# Editing a nanobody against a DUF6916 protein

The target is a DUF6916 domain-containing protein from Acidobacteriota: MLDTLNYEELAAQVNTKFLVTEMADPFELELIEATERRITPSQEVFSLIFLGPKDLLLPQRMYQLAHARLGDGVLFLVPIEHSETGVKYEAAFNRLINPADFKRD

The starting nanobody, numbered sequentially: QVQLVETGGGLVQPGGSLRLSCAASGFDISKRIFGWARQVPGKGLEWVSYIFRNGDTMYQDSVKGRFTISRDNAKSTVYLQMNSLKPEDTAVYYCATQEHDRRRGRTDTSWGQGTQVTVSS

Predicted structure:
Amino acid sequence: MLDTLNYEELAAQVNTKFLVTEMADPFELELIEATERRITPSQEVFSLIFLGPKDLLLPQRMYQLAHARLGDGVLFLVPIEHSETGVKYEAAFNRLINPADFKRD
Amino acid sequence: QVQLVETGGGLVQPGGSLRLSCAASGFDISKRIFGWARQVPGKGLEWVSYIFRNGDTMYQDSVKGRFTISRDNAKSTVYLQMNSLKPEDTAVYYCATQEHDRRRGRTDTSWGQGTQVTVSS
């Protein structure tokens, strides 16, 4: 699942295309950046930046995506910039790494 | 404290115009993305328009050419000019802004309380 892959797996796919699979017509996003990962004692934080068409807006929400190597998953996309090259979207990751706050059965 | 207050809604006949205002306080509006969303009777919440930090705007297809989003940084106000109104534009309109906290990995959306727009003869 895209939302559970580690940072290295995601960052290796910068400059590759993801499909928004819930659209009737093909809608491609290009992963153009994985931001520098920040690790604290309790969190791993980074973002994926996607570039989509300049003339079509994905409003902020959860989107079903597919990637040829990484598989499928749902990401929350937020439009963050518009330019002549397209619309940039951010998928922010904030992963808890504190065992006391993240208990398993 | 981010606060957004919408005004300018009301009852208007088809073909009429309204201008919605979103007064913002507690932050620098030039550094944020703003949007208008609406709750149409019988439908879920839908985004209508965005204005990006660089001033670029985007619109839902159903309102292109009729609606214009703008902002006045000096007045800390975002506007939605609505022309050629149709009965299907009847909705509660919400102003919203997004703050992305990269340190916490969160996008926080702040909403106003909404203003009713009714288009009816």

Every structure and binding outcome here is predicted from a modelled interface, not measured.

## Phe52Leu

Problem: Can leucine replace Phe52 in the binder's CDR2?

Solution: Computed binding goes down, so the starting design remains the incumbent. The ring lies against target Pro79, Ile80, Glu81 and His82, whereas the leucine variant cannot be placed reliably.

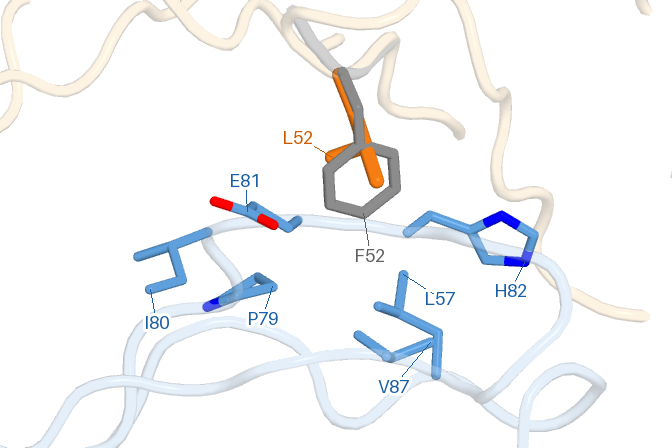
Phe52Leu overlaid on the earlier pose, old side chain gray and new orange, with target Pro79 to His82 in blue. Here and below, any dashes link polar atoms that lie close in one sampled model; only those that persist from model to model count as bonds in the text.

## Phe52Ser

Problem: What about a small, polar serine there?

Solution: This is also a poorer predicted binder, with no dependable pose. Serine probably offers too little surface to cover target Pro79 to His82.

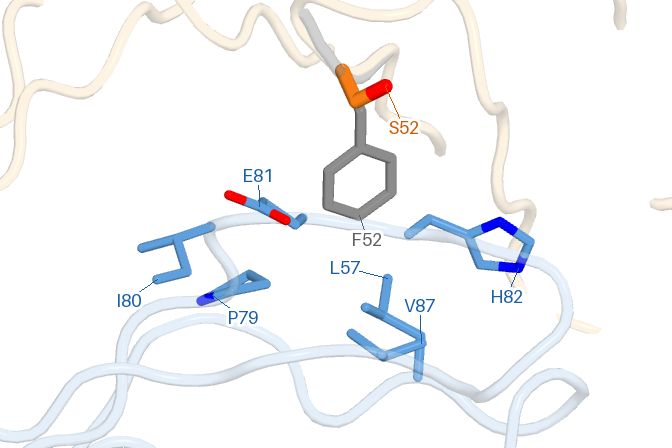
Phe52Ser overlaid on the earlier pose, beside target Pro79 to His82.

## Tyr50Asp

Problem: What happens when CDR2's Tyr50 becomes aspartate?

Solution: The modelled interface deteriorates. Tyrosine rests on target Leu57 and Pro79 and hydrogen-bonds to the backbone of target Gln60. The variant's placement is uncertain, but a short, charged group plausibly suits those nonpolar neighbours badly.

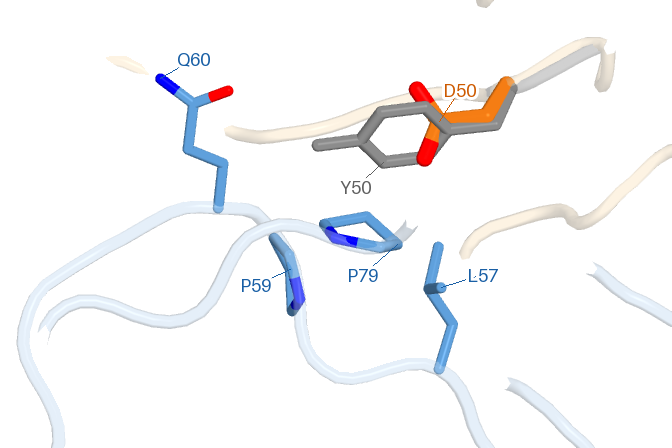
Tyr50Asp overlaid on the earlier pose, near target Leu57, Gln60 and Pro79.

## Asp56His

Problem: How does histidine fare in place of CDR2's Asp56?

Solution: Computed binding goes down. Aspartate touches and hydrogen-bonds to target His82. With the bulkier, mostly neutral histidine, no convincing arrangement emerges.

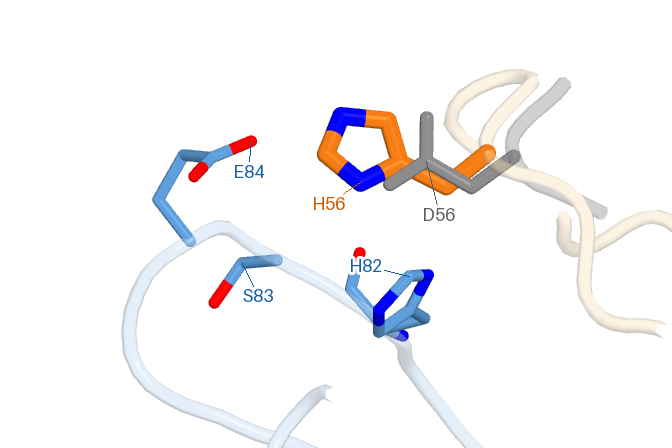
Asp56His beside target His82, Ser83 and Glu84.

## Gln98Glu

Problem: Does it matter if CDR3's Gln98 becomes glutamate?

Solution: The modelled interface improves, and the edit joins the incumbent. Both side chains hydrogen-bond to target Gln60. The charged carboxylate may be the stronger acceptor, though the contacts alone do not explain the gain.

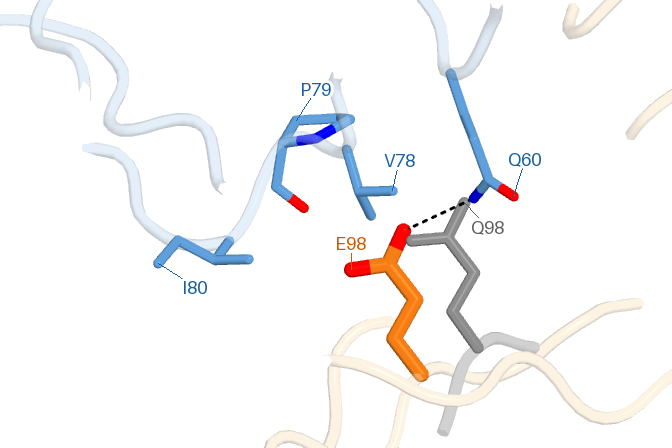
Gln98Glu near target Gln60 and Val78 to Ile80.

## Arg102Leu

Problem: What follows from swapping CDR3's Arg102 for leucine?

Solution: The variant is a poorer predicted binder. Arginine only grazes target Glu33, yet without it the pose is unresolved. Attraction between their opposite charges may matter even with little contact.

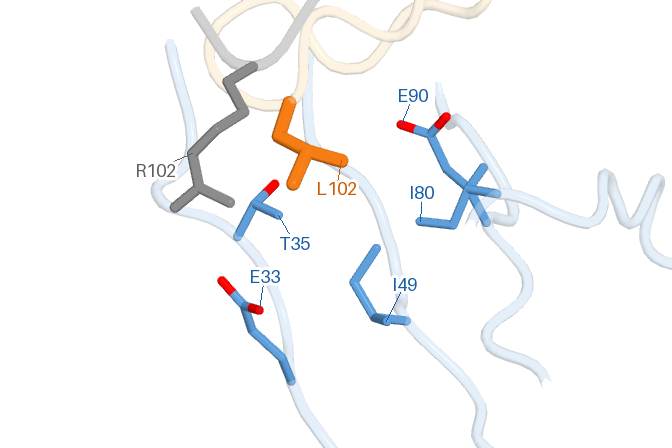
Arg102Leu near target Glu33, Ile49 and Ile80.

## Thr109Asn

Problem: Can another polar residue, asparagine, stand in for CDR3's Thr109?

Solution: Computed binding goes down sharply. Threonine hydrogen-bonds to target Gln60. Asparagine can form such bonds too, but the variant has no reliable placement, so polarity alone seems insufficient.

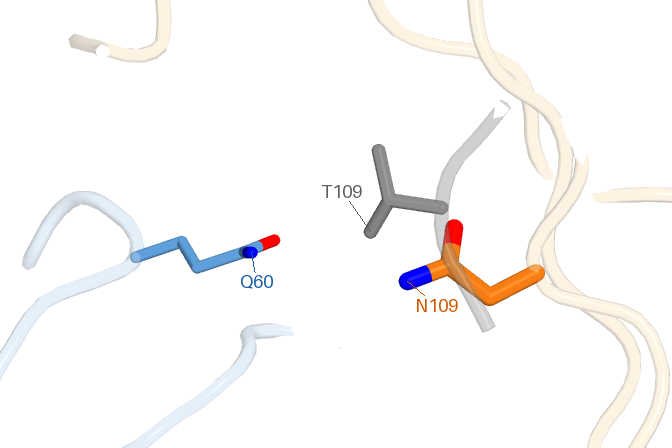
Thr109Asn beside target Gln60.

## Thr109Ile

Problem: And isoleucine, which branches like threonine?

Solution: The modelled interface deteriorates greatly, and the pose is again uncertain. Isoleucine lacks a hydroxyl to offer target Gln60. Both replacements are also larger than threonine, so crowding is a possible shared cause.

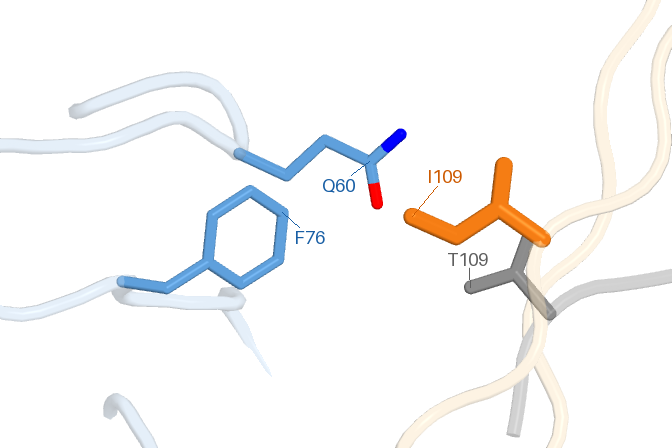
Thr109Ile near target Gln60 and Phe76.

## Gly105Ala

Problem: What does one methyl group do, turning CDR3's Gly105 into alanine?

Solution: Computed binding goes up sharply, making this the incumbent. Glycine only brushes target Ser47 and Ala92, while alanine nestles against target Phe46 and Ala92. The methyl probably fills space and may steady the loop.

Binder Trp47, Thr107 and Thr109 lose their respective contacts with target Pro59, Val78 and Gln60. The Thr109 hydrogen bond is therefore dispensable in this variant.

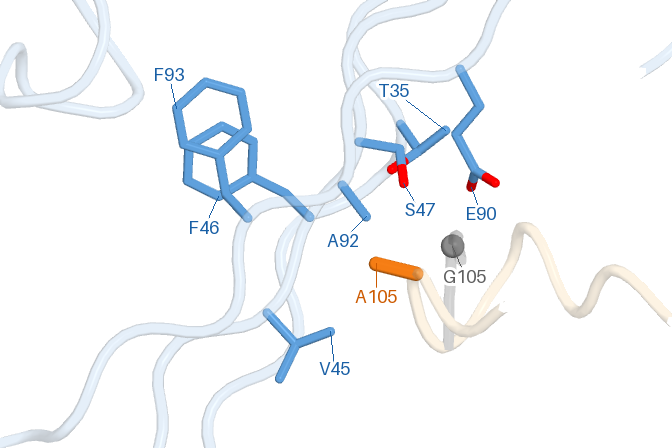
Gly105Ala near target Phe46, Ser47 and Ala92.

## Asp56Ser

Problem: How does neutral serine compare with the binder's Asp56?

Solution: It gives a far poorer predicted binder. Serine retains both the packing and the hydrogen bond with target His82, suggesting that charge matters. Elsewhere, binder Met58 leaves target Asp55, and the binder's own Gln60 leaves target Pro59.

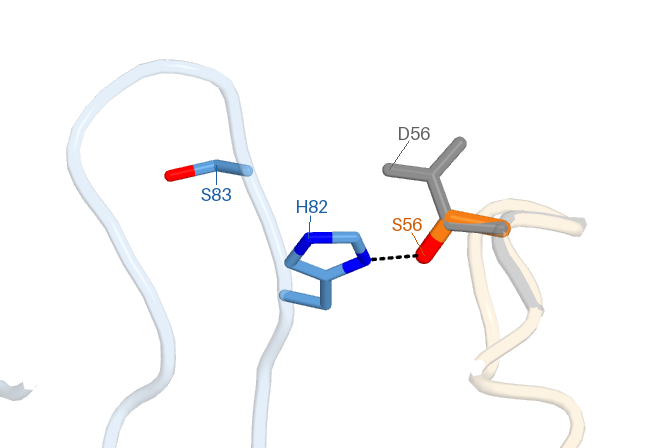
Asp56Ser beside target His82 and Ser83.

## Tyr50Ile

Problem: Does nonpolar isoleucine suit binder position 50?

Solution: Computed binding goes down steeply, with no trustworthy pose. Isoleucine has neither tyrosine's ring to span target Leu57 and Pro79 nor its hydroxyl for the backbone of target Gln60.

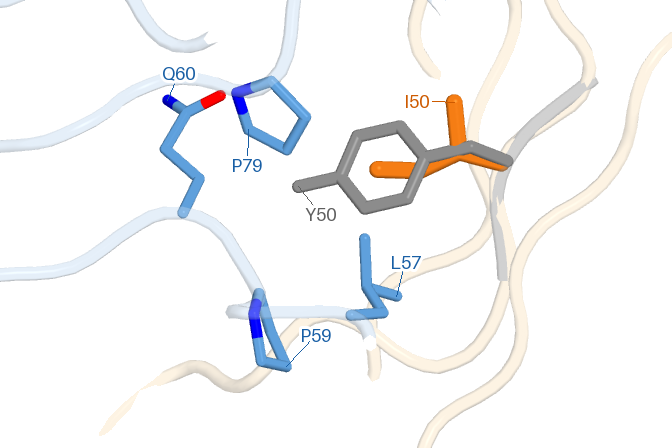
Tyr50Ile overlaid on the earlier pose, near target Leu57, Gln60 and Pro79.

## Phe34Asn

Problem: What if CDR1's Phe34 becomes asparagine?

Solution: The variant is a better predicted binder and becomes the incumbent. Neither residue makes lasting contact with the target, so the effect is presumably indirect. Binder Tyr50 gains another hydrogen bond to target Gln60, while binder Met58 parts from target Val87.

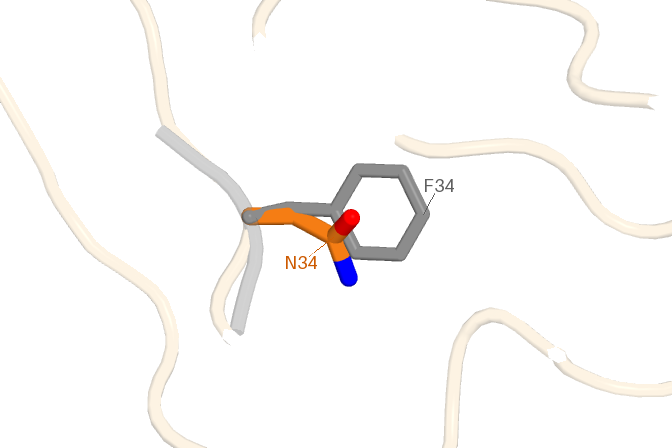
Phe34Asn, with no target residue close enough to draw.

## Arg53Phe

Problem: What comes of putting phenylalanine at CDR2's Arg53?

Solution: The modelled interface deteriorates badly. The incumbent's arginine hydrogen-bonds to the backbone of target Ile80; a phenyl ring cannot, and finds no steady partner. Binder Tyr50, Arg102 and Ala105 also lose contacts, which gains at Met58 and Thr107 apparently cannot offset.

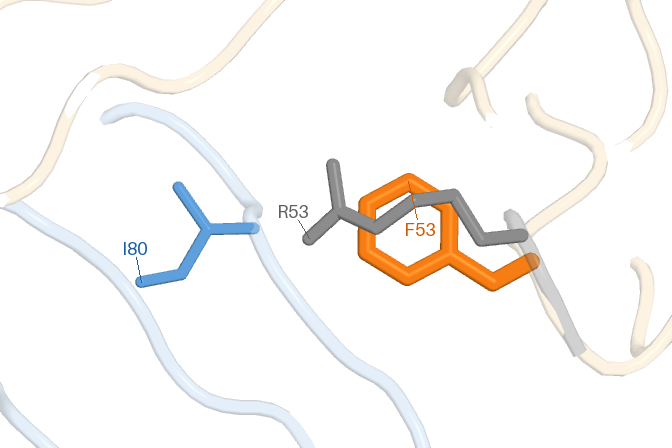
Arg53Phe near target Ile80.

## Phe52Ile

Problem: Can isoleucine do the job of the binder's Phe52?

Solution: Computed binding goes far down, and the binder's placement becomes doubtful. Together with leucine and serine, this suggests that target Pro79 to His82 favors a broad, flat ring.

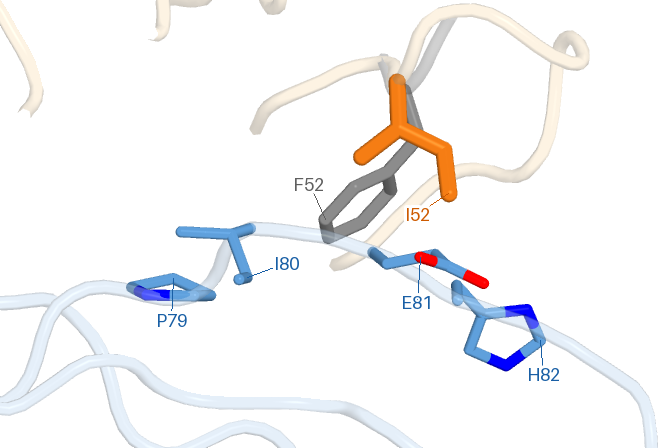
Phe52Ile overlaid on the earlier pose, beside target Pro79 to His82.

## Asp56Glu

Problem: What if the binder's Asp56 keeps its charge but lengthens to glutamate?

Solution: The result is a much poorer predicted binder. Glutamate still touches target His82 but forms no hydrogen bond with it. Binder Tyr50 also loses its extra bond, and Phe52 lifts off target Ile80. Reach appears to matter alongside charge.

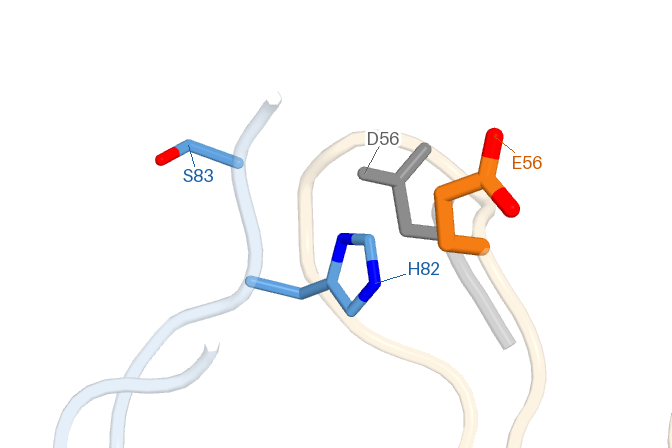
Asp56Glu beside target His82 and Ser83.

## Tyr50Trp

Problem: How does a larger aromatic, tryptophan, fare at binder position 50?

Solution: The modelled interface deteriorates severely. Tryptophan keeps target Leu57 and trades Pro79 for Pro59, but hydrogen bonding to target Gln60 vanishes. Binder Phe52, Lys64 and Arg102 lose contacts too, as though the bulk shifts the fit.

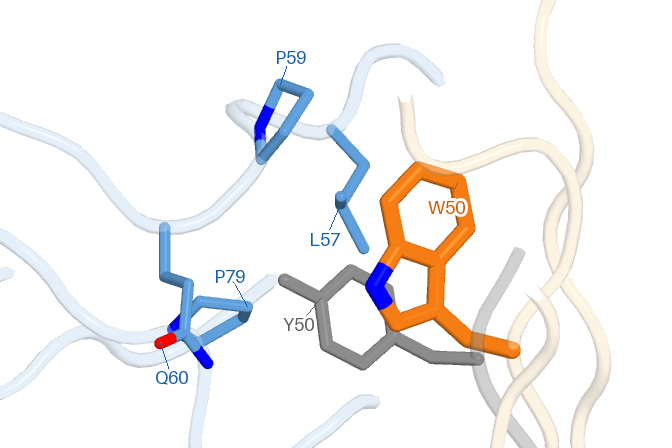
Tyr50Trp near target Leu57, Pro59, Gln60 and Pro79.

## Ile33Leu

Problem: Is CDR1's Ile33 interchangeable with its isomer, leucine?

Solution: Computed binding goes down. Both lean on target Ile80, but binder Arg53 loses its bond to that residue's backbone, and binder Tyr50 its extra bond to target Gln60. The altered branching may nudge CDR2.

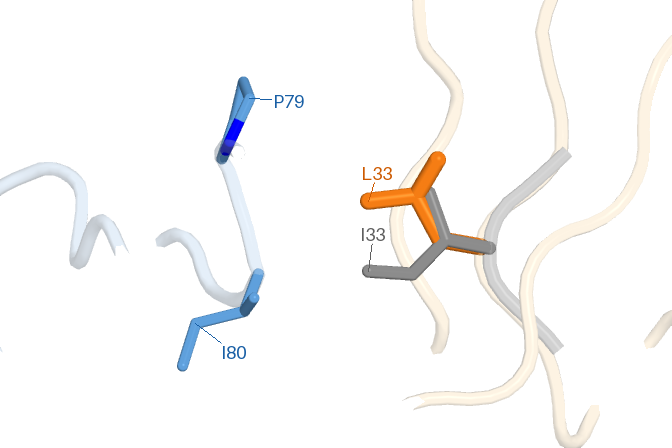
Ile33Leu beside target Pro79 and Ile80.

## Tyr50Leu

Problem: What does leucine do in place of the binder's Tyr50?

Solution: It makes a far poorer predicted binder. Leucine reaches only target Leu57, giving up Pro79 and the bonds to Gln60, while binder Trp47, Phe52 and Lys64 also shed contacts. All the replacements here point to a need for both tyrosine's shape and its hydroxyl.

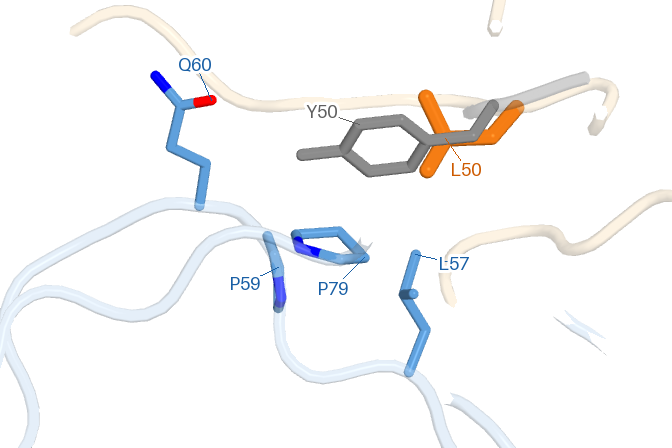
Tyr50Leu near target Leu57, Pro59, Gln60 and Pro79.

## Gln98Glu, Gly105Ala and Phe34Asn together

The best design carries these edits and is a far better predicted binder than the start: QVQLVETGGGLVQPGGSLRLSCAASGFDISKRINGWARQVPGKGLEWVSYIFRNGDTMYQDSVKGRFTISRDNAKSTVYLQMNSLKPEDTAVYYCATEEHDRRRARTDTSWGQGTQVTVSS

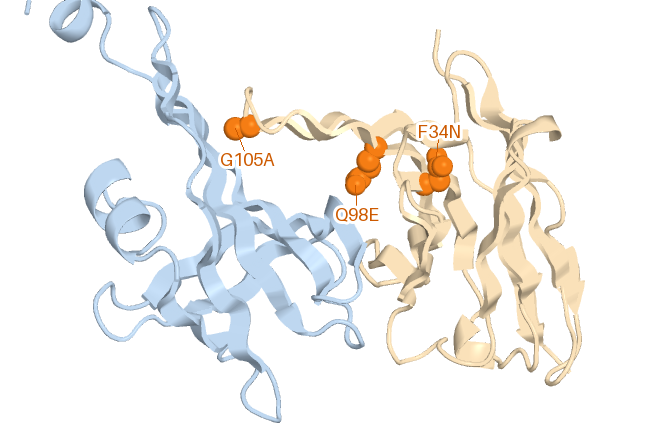
The whole complex, target pale blue and binder pale orange, with Phe34Asn, Gln98Glu and Gly105Ala as orange spheres.

## What this target wants

The predictions favor an interface built around CDR2. Binder Tyr50 supplies a ring for target Leu57 and Pro79 and a hydroxyl for target Gln60, while binder Phe52 covers target Pro79 to His82. Target His82 prefers a short acid at binder position 56. Target Ile80 suits isoleucine at binder position 33 and a hydrogen-bonding arginine at 53.

In CDR3, the models favor glutamate at 98 for target Gln60, alanine at 105 against target Phe46 and Ala92, and arginine at 102, which ends up in a salt bridge with target Glu33. Binder Thr109 and CDR1's Asn34 are also preferred, though neither steadily touches the target in the final complex.

The predictions argue against replacing the rings at binder positions 50 and 52, changing charge or length at 56, making either arginine hydrophobic, or enlarging residue 109.